User: The target is the large ribosomal subunit protein uL30m from Trebouxiophyceae, possibly just one domain: MSAEPVRKLYITLRRSFAGTRETQRKTLESLGLRYREQTVIQNNDGCTRGAISKVKHLVEVETDQAFAARKAAEAAARAAREPIRVLHPR

The starting binder is a nanobody: QVQLVETGGGLVQPGGSLRLSCTASGFTVRDYNMHWVRQAPGKGLEWLSSISDGDGATSYADSVKGRFTISRDNAKNTLYLQMNSLQPDDTAVYFCARIGPDEYGTARIYWGQGTQVTVSS

A model of the two together, with the target as the first chain:
């Protein structure tokens, strides 16, 4: 029995660039991460996992399922704080 | 440009079945990871299922595994959710979603307007 293979990694930069070492900054740039709270999608391969390990303390890694669940939960929390008005959704 | 329109919701008795459709425009469904989520009255959003870009590998939340089936028809550019053995706690607004990178590589998510499913005797 095999689990569905994880083909994509969703990598979110959780800490700002400020104060990072040049090697860490280059690693973040190679992953496509440019600003805090940005999420990028990369293939699950050895190069990507190696880059992630170098900046592990700065990023969060999710599967597409986990990312979708998190974004859904964030949307629900936002709706709960604001009164519900049923208008044309965008 | 990017639009997602859910249809197929309605009233169904417990044990019944429904098939939801999500018609996409402005992009090709096969090229993106597509998802179904739902929001029950007074509750948060719950992720249900996904289908991967390309080969169409599927995954499901434990709460719906074995009862719900995600699929797509690339010729119609449409995502489906077949829901069987529906129970009252499946009552919710169901949304489809596209998740994928924008031109800068940033993950973005697009939602449809949702379709109401009500399971009641």

How does it sit on the target?

Advisor: Every structure and outcome here is computed, not measured, and may be mistaken. Numbering runs sequentially along each chain, without an antibody scheme.

In the binder's CDR3, Ala107 nestles against target Tyr10, Thr39, Ile41 and Phe67, while Ile99 meets target Tyr10, Phe67 and Ala68. Binder Tyr104 and Thr106 hydrogen-bond to target Arg34 and Gln38, respectively, and Asp55 in CDR2 forms a salt bridge with target Arg7. Binder His35, Leu45, Trp47, Ile109 and Trp111 line the target's helical stretch from Asp64 to Ala72.

User: Take the binder mutation p.Ala107His. Besides packing, the alanine makes a backbone-to-backbone hydrogen bond with target Thr39. Is this candidate stronger or weaker than the incumbent, the best design so far?

Advisor: Weaker, by prediction, and no reliable pose emerges. An imidazole ring is probably too large for the space around the alanine's methyl group.

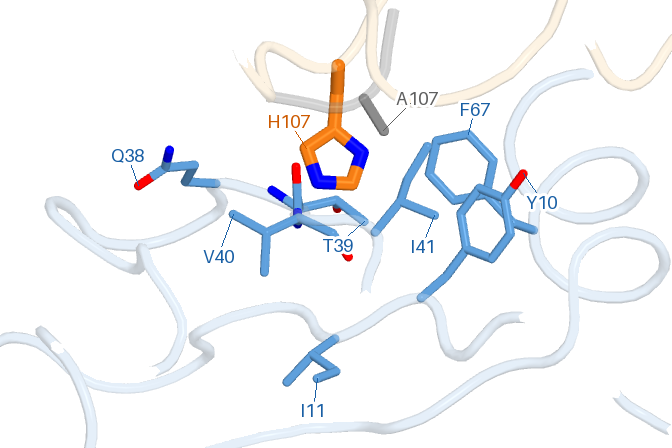
The p.Ala107His mutation overlaid on the earlier pose, with the old side chain gray, the new one orange, and target residues including Tyr10, Thr39, Ile41 and Phe67 blue. Only one of the repeated predictions is pictured each time, with dashes for its possible hydrogen bonds; the text follows the consensus of the predictions, so the two can differ.

User: In p.Tyr104Asn, the old residue hydrogen-bonds to target Arg34 through backbone. Is that a gain, a loss or neutral for binding?

Advisor: A predicted loss, with the binder's placement uncertain. A backbone bond need not depend on the side chain, so that contact doesn't explain the result.

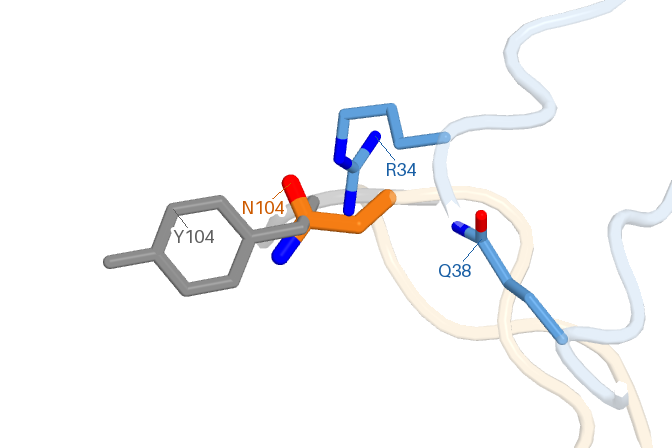
The p.Tyr104Asn mutation on the earlier pose, near target Arg34 and Gln38.

User: Which better describes p.Ala107Ser, at the alanine beside target Tyr10 and Phe67: a stronger binder or a weaker one?

Advisor: A weaker one, as modelled, without a dependable pose. Serine adds only a hydroxyl, which suggests that this largely nonpolar spot tolerates little extra size or polarity.

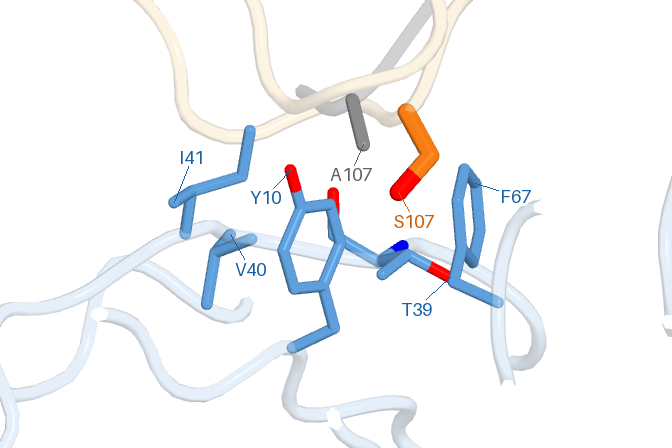
The p.Ala107Ser mutation on the earlier pose, among target Tyr10, Thr39, Ile41 and Phe67.

User: Consider p.Ile99Gln with p.Arg108Leu in CDR3. Ile99 rests on target Tyr10, Phe67 and Ala68, while Arg108 has no consistent partner. Stronger or weaker?

Advisor: Predicted weaker, and the pose is unresolved. A polar amide may suit that aromatic patch poorly, though either mutation could be responsible.

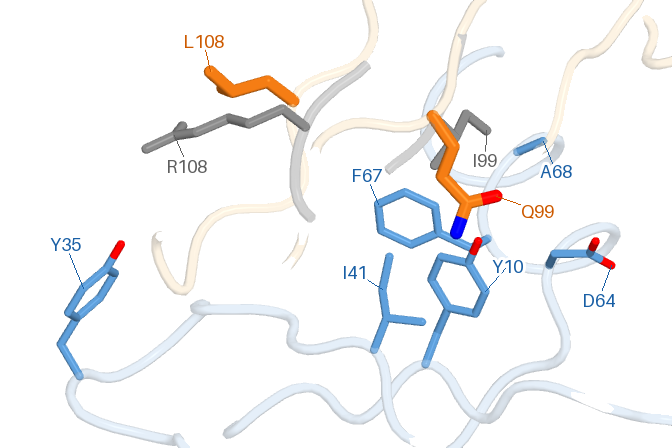
Both p.Ile99Gln and p.Arg108Leu on the earlier pose, with target Tyr10, Tyr35, Phe67 and Ala68.

User: Pro101 in CDR3 only grazes target Ile41. Would you label p.Pro101Ile a gain, a loss or neutral?

Advisor: A computed loss, with no trustworthy placement. So faint a contact explains little, although a branched side chain might disturb the loop.

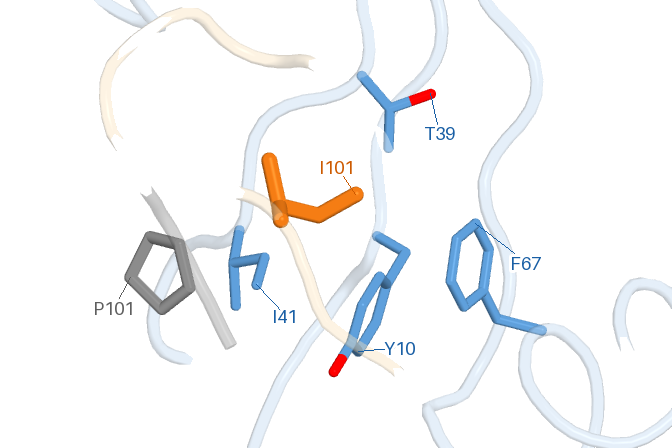
The p.Pro101Ile mutation beside target Tyr10, Thr39, Ile41 and Phe67.

User: Asn33 in CDR1 brushes target Tyr10, and binder Arg108 holds no lasting contact. Does p.Asn33Lys with p.Arg108Tyr make a stronger binder or a weaker one?

Advisor: A weaker one, the predictions say. The complex is too uncertain to show new contacts, and the two effects can't be separated.

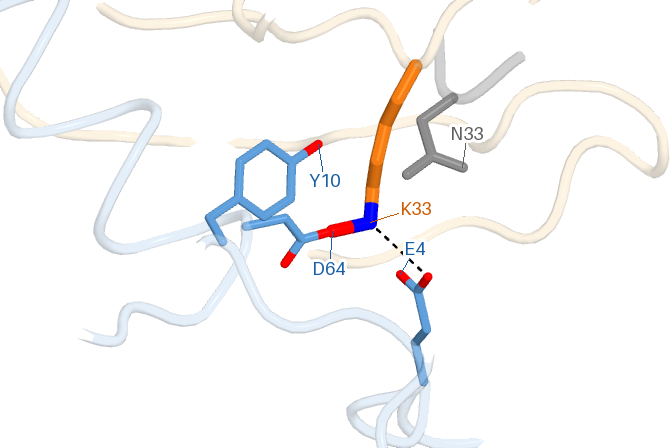
The p.Asn33Lys mutation with target Glu4, Tyr10 and Asp64.

User: Is p.Gly100Val, at a CDR3 glycine just reaching target Ile41, stronger or weaker than the incumbent?

Advisor: It is expected to be weaker, and has no clear pose. Glycine may allow a backbone turn or close approach that larger residues hinder.

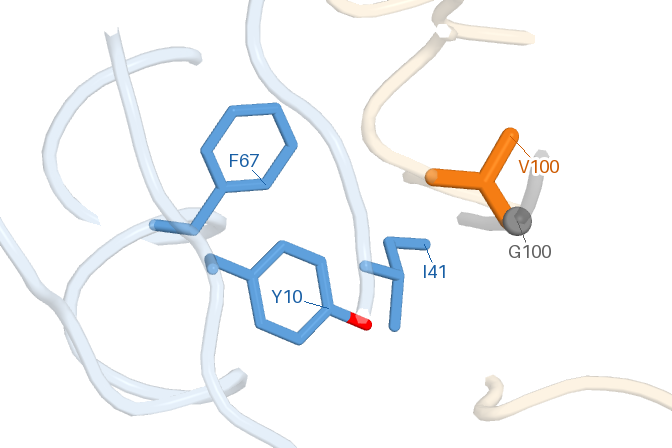
The p.Gly100Val mutation on the earlier pose, near target Tyr10, Ile41 and Phe67.

User: With p.Ala107Pro, the alanine bonded to the backbone of target Thr39 changes again. Gain, loss or neutral?

Advisor: A predicted loss, with no settled arrangement. Proline lacks an amide hydrogen and restricts the backbone, either of which could spoil that pairing.

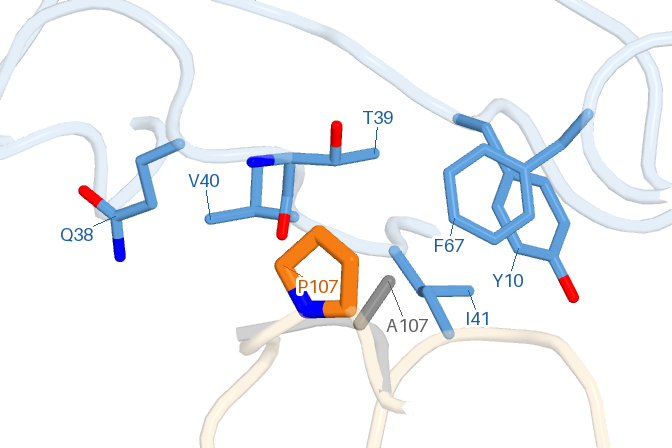
The p.Ala107Pro mutation on the earlier pose, facing target Tyr10, Thr39, Ile41 and Phe67.

User: Binder Asp53 skims target Lys8, and binder Gly105 skims target Thr39, Val40 and Ile41. Which describes p.Asp53Tyr with p.Gly105Ser, stronger or weaker?

Advisor: Weaker in the modelling, which cannot place it reliably. Serine might crowd the target strand, or removing a negative charge near the lysine might matter.

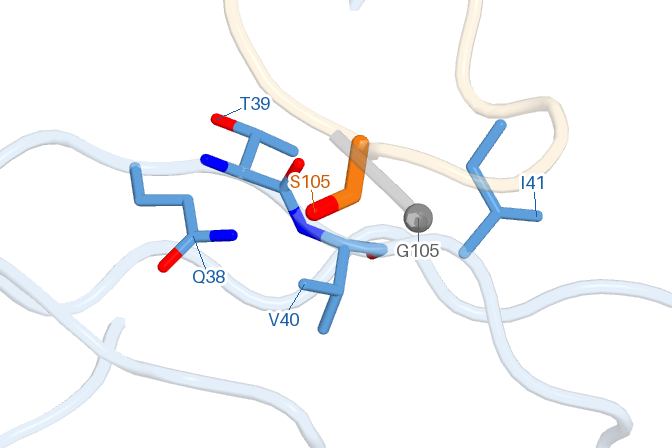
The p.Gly105Ser mutation on the earlier pose, along target Gln38 to Ile41.

User: Next, p.Asn33Ile with p.Asp55Ala replaces a light contact with target Tyr10 and the salt-bridge partner of target Arg7. Stronger or weaker?

Advisor: Predicted weaker, with an uncertain pose. Alanine cannot form the salt bridge, a plausible cost, though isoleucine may contribute. The starting design remains the incumbent.

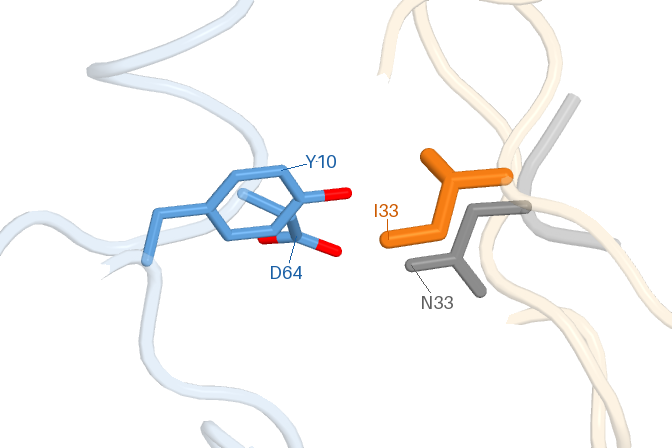
The p.Asn33Ile mutation near target Tyr10 and Asp64.

User: Ala57 in CDR2 has no stable contact with the target. Is p.Ala57Tyr a gain, a loss or neutral?

Advisor: A predicted gain, so this candidate becomes the incumbent. Tyr57 lies against target Arg7. Its ring probably spans a gap that alanine cannot, and aromatic faces pair well with arginine's flat, charged end.

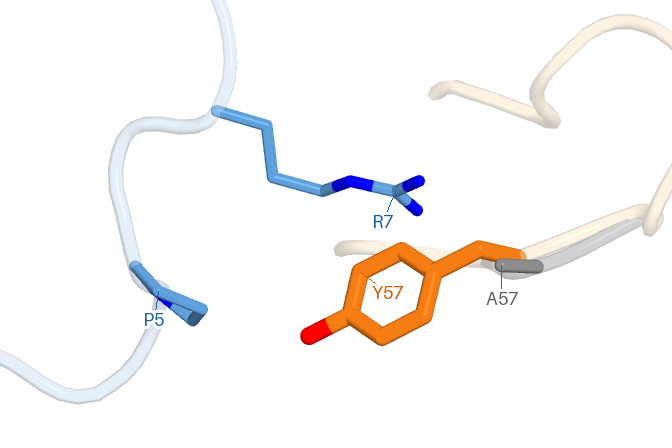
The p.Ala57Tyr mutation by target Pro5 and Arg7, with the old binder overlaid on the new pose.

User: Tyr57 now meets target Arg7, while binder Thr106 hydrogen-bonds to target Tyr35 and Gln38. Is p.Tyr57Leu with p.Thr106Pro better described as stronger or weaker?

Advisor: Far weaker, by prediction, and without a credible pose. The pair removes both the ring and threonine's hydroxyl, and proline may distort the backbone beside binder Ala107. Their shares of the damage are unknown.

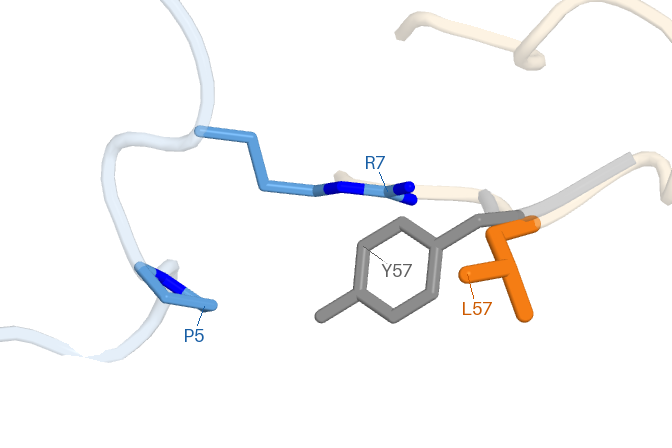
The p.Tyr57Leu mutation on the earlier pose, beside target Pro5 and Arg7.

User: Binder Ala107 still sits among target Tyr10, Thr39, Ile41 and Phe67. Is p.Ala107Met stronger or weaker than the incumbent?

Advisor: Far weaker as computed, with no convincing placement. Methionine is nonpolar, so greasiness alone seems insufficient. Together with histidine, serine and proline, it points to a site with little room beyond a methyl group.

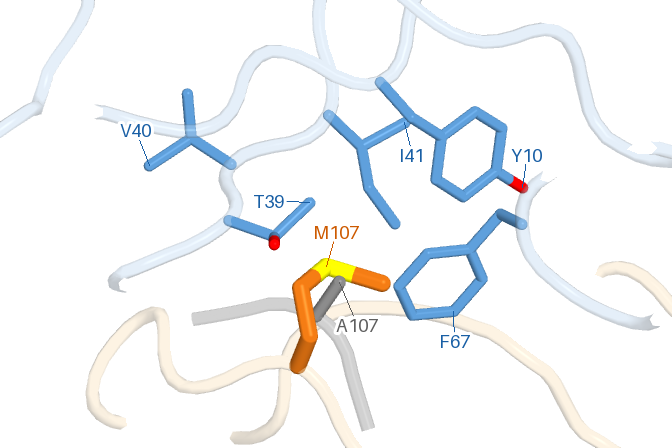
The p.Ala107Met mutation on the earlier pose, amid target Tyr10, Thr39, Ile41 and Phe67.

User: How would you label p.Val29Ile with p.Tyr57Ile? Val29 in CDR1 has no regular target contact, and Tyr57 leans on target Arg7.

Advisor: A predicted loss. Ile29 finds no partner either, while Ile57 still touches target Arg7. A branched aliphatic group may match arginine less well than a ring does, though an indirect effect of Ile29 is possible.

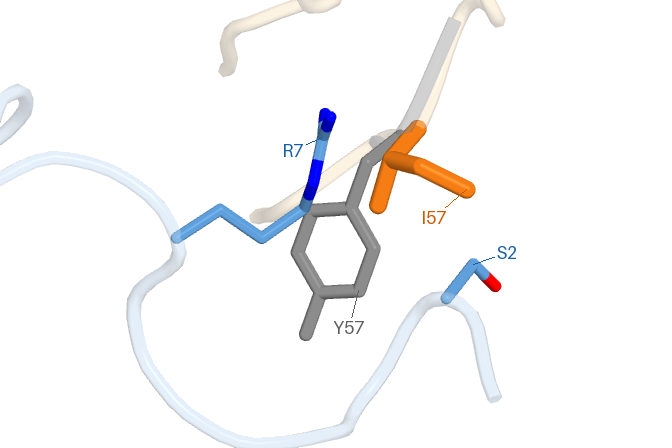
The p.Tyr57Ile mutation near target Ser2 and Arg7, with the old binder overlaid on the new pose.

User: Binder Asp55 pairs with target Arg7, and binder Tyr104 has its backbone bond to target Arg34. Does p.Asp55Glu with p.Tyr104Phe give a stronger binder or a weaker one?

Advisor: A far weaker one in the predictions, with the pose undetermined. Both changes are conservative, and the contacts don't explain so large a drop. The salt bridge may need aspartate's shorter reach, or the tyrosine hydroxyl may support the loop.

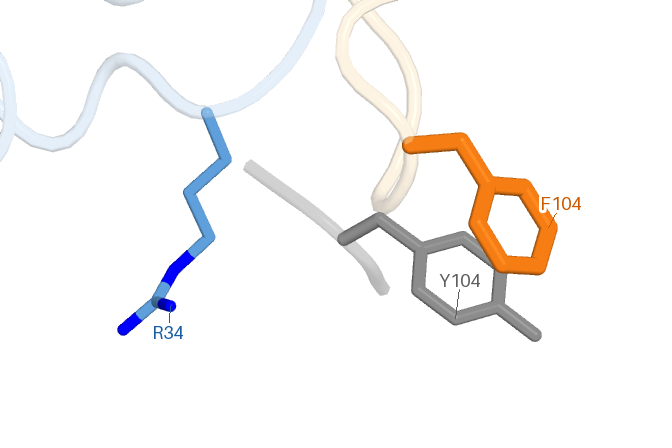
The p.Tyr104Phe mutation next to target Arg34.

User: In the incumbent, Asn33 lightly touches target Lys8 and Pro101 grazes target Ile41. Is p.Asn33Glu with p.Pro101Ala stronger or weaker?

Advisor: Far stronger, by prediction, and both mutations join Tyr57 in the new incumbent. Glu33 hydrogen-bonds to target Tyr10 and presses against target Asp64, despite their like charges. Ala101 still only grazes target Ile41. The new hydrogen bond may outweigh the repulsion, or alanine may relax CDR3, so neither mutation can take sole credit.

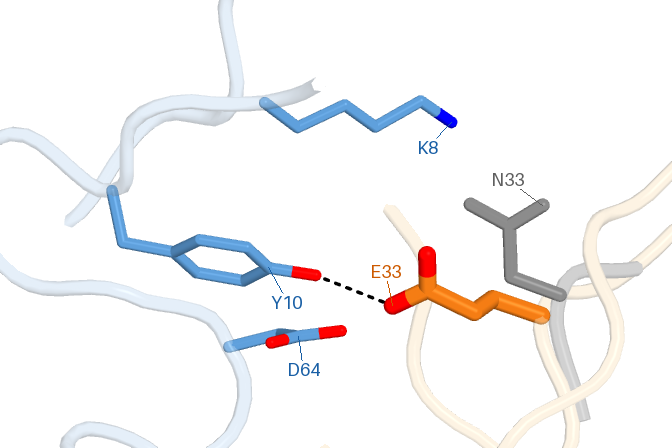
The p.Asn33Glu mutation with target Lys8, Tyr10 and Asp64.

User: Binder Gly100 brushes target Ile41, and binder Ile109 rests against target Ala68 and Lys71. Is p.Gly100Phe with p.Ile109Glu a gain, a loss or neutral?

Advisor: A large predicted loss. Phe100 hardly engages target Ile41 despite its size. Glu109 keeps touching target Lys71, without a salt bridge, and loses target Ala68, which binder His35 now contacts. Loop strain and poorer nonpolar packing on the helix are both plausible causes.

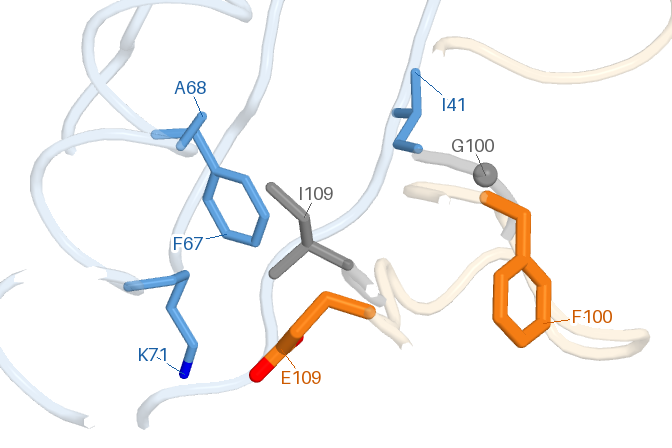
Both p.Ile109Glu and p.Gly100Phe, with target Ile41, Phe67, Ala68 and Lys71.

User: Binder Glu33 engages target Tyr10 and Asp64, and binder Tyr57 covers target Pro5 and Arg7. Which describes p.Glu33Ser with p.Tyr57Ser, stronger or weaker?

Advisor: Far weaker, as modelled. Ser33 hydrogen-bonds to target Asp64 instead of Tyr10, and Ser57 makes no sustained contact. The pose shifts: binder Ser59 and Lys65 lose their packing and salt bridge, respectively, with target Glu4, and binder Ile109 leaves target Ala68. The longer side chains probably help hold an orientation that supports these other contacts.

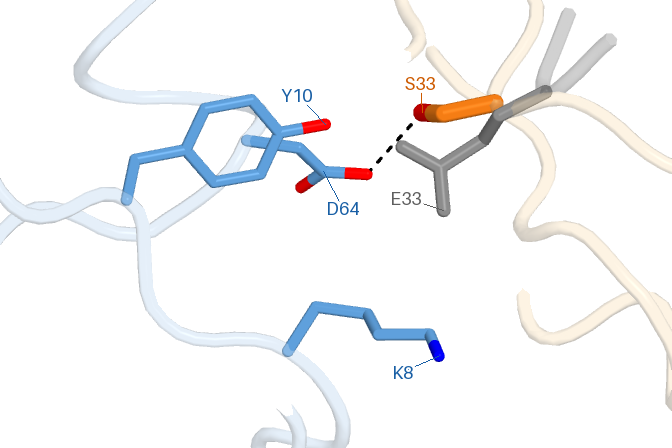
The p.Glu33Ser mutation with target Lys8, Tyr10 and Asp64.

User: Which design comes out best overall?

Advisor: The one carrying p.Asn33Glu, p.Ala57Tyr and p.Pro101Ala. It is predicted to bind far better than the start, with moderate confidence in its interface. Its sequence is: QVQLVETGGGLVQPGGSLRLSCTASGFTVRDYEMHWVRQAPGKGLEWLSSISDGDGYTSYADSVKGRFTISRDNAKNTLYLQMNSLQPDDTAVYFCARIGADEYGTARIYWGQGTQVTVSS

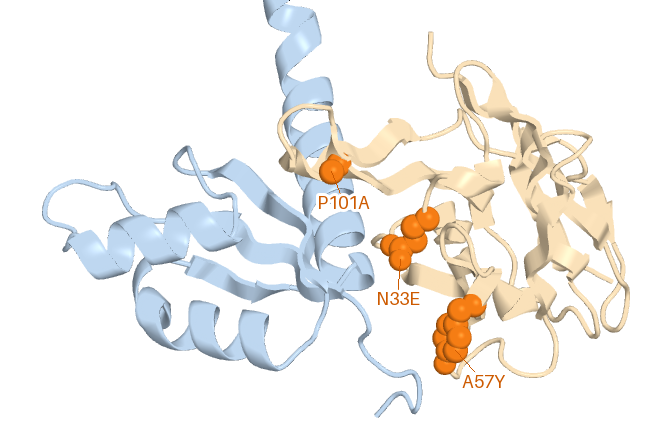
The whole final complex, with the target pale blue, the binder pale orange, and side chains that differ from the start as orange spheres.

User: What does this target want from a binder?

Advisor: The predictions favor a close-fitting CDR3 over target Tyr10, Thr39, Ile41 and Phe67. That means tiny Ala107 with its backbone hydrogen bond, nonpolar Ile99 nearby, Ile109 against the helix, and Thr106 bonding to target Gln38. They also favor keeping binder Tyr104, with glycine at 100 and 105 and alanine at 101.

Outside CDR3, they favor Asp55 and an aromatic Tyr57 around target Arg7, and Glu33 reaching target Tyr10, in an orientation that brings binder Ser59, Tyr60 and Lys65 to target Glu4.

They disfavor replacing binder Ala107, putting bulky residues at 100 or 101, making 99 or 109 polar, and losing the ring at 57. Only positions 57, 100, 101, 104 and 107 have evidence from single mutations, so the other preferences are more tentative.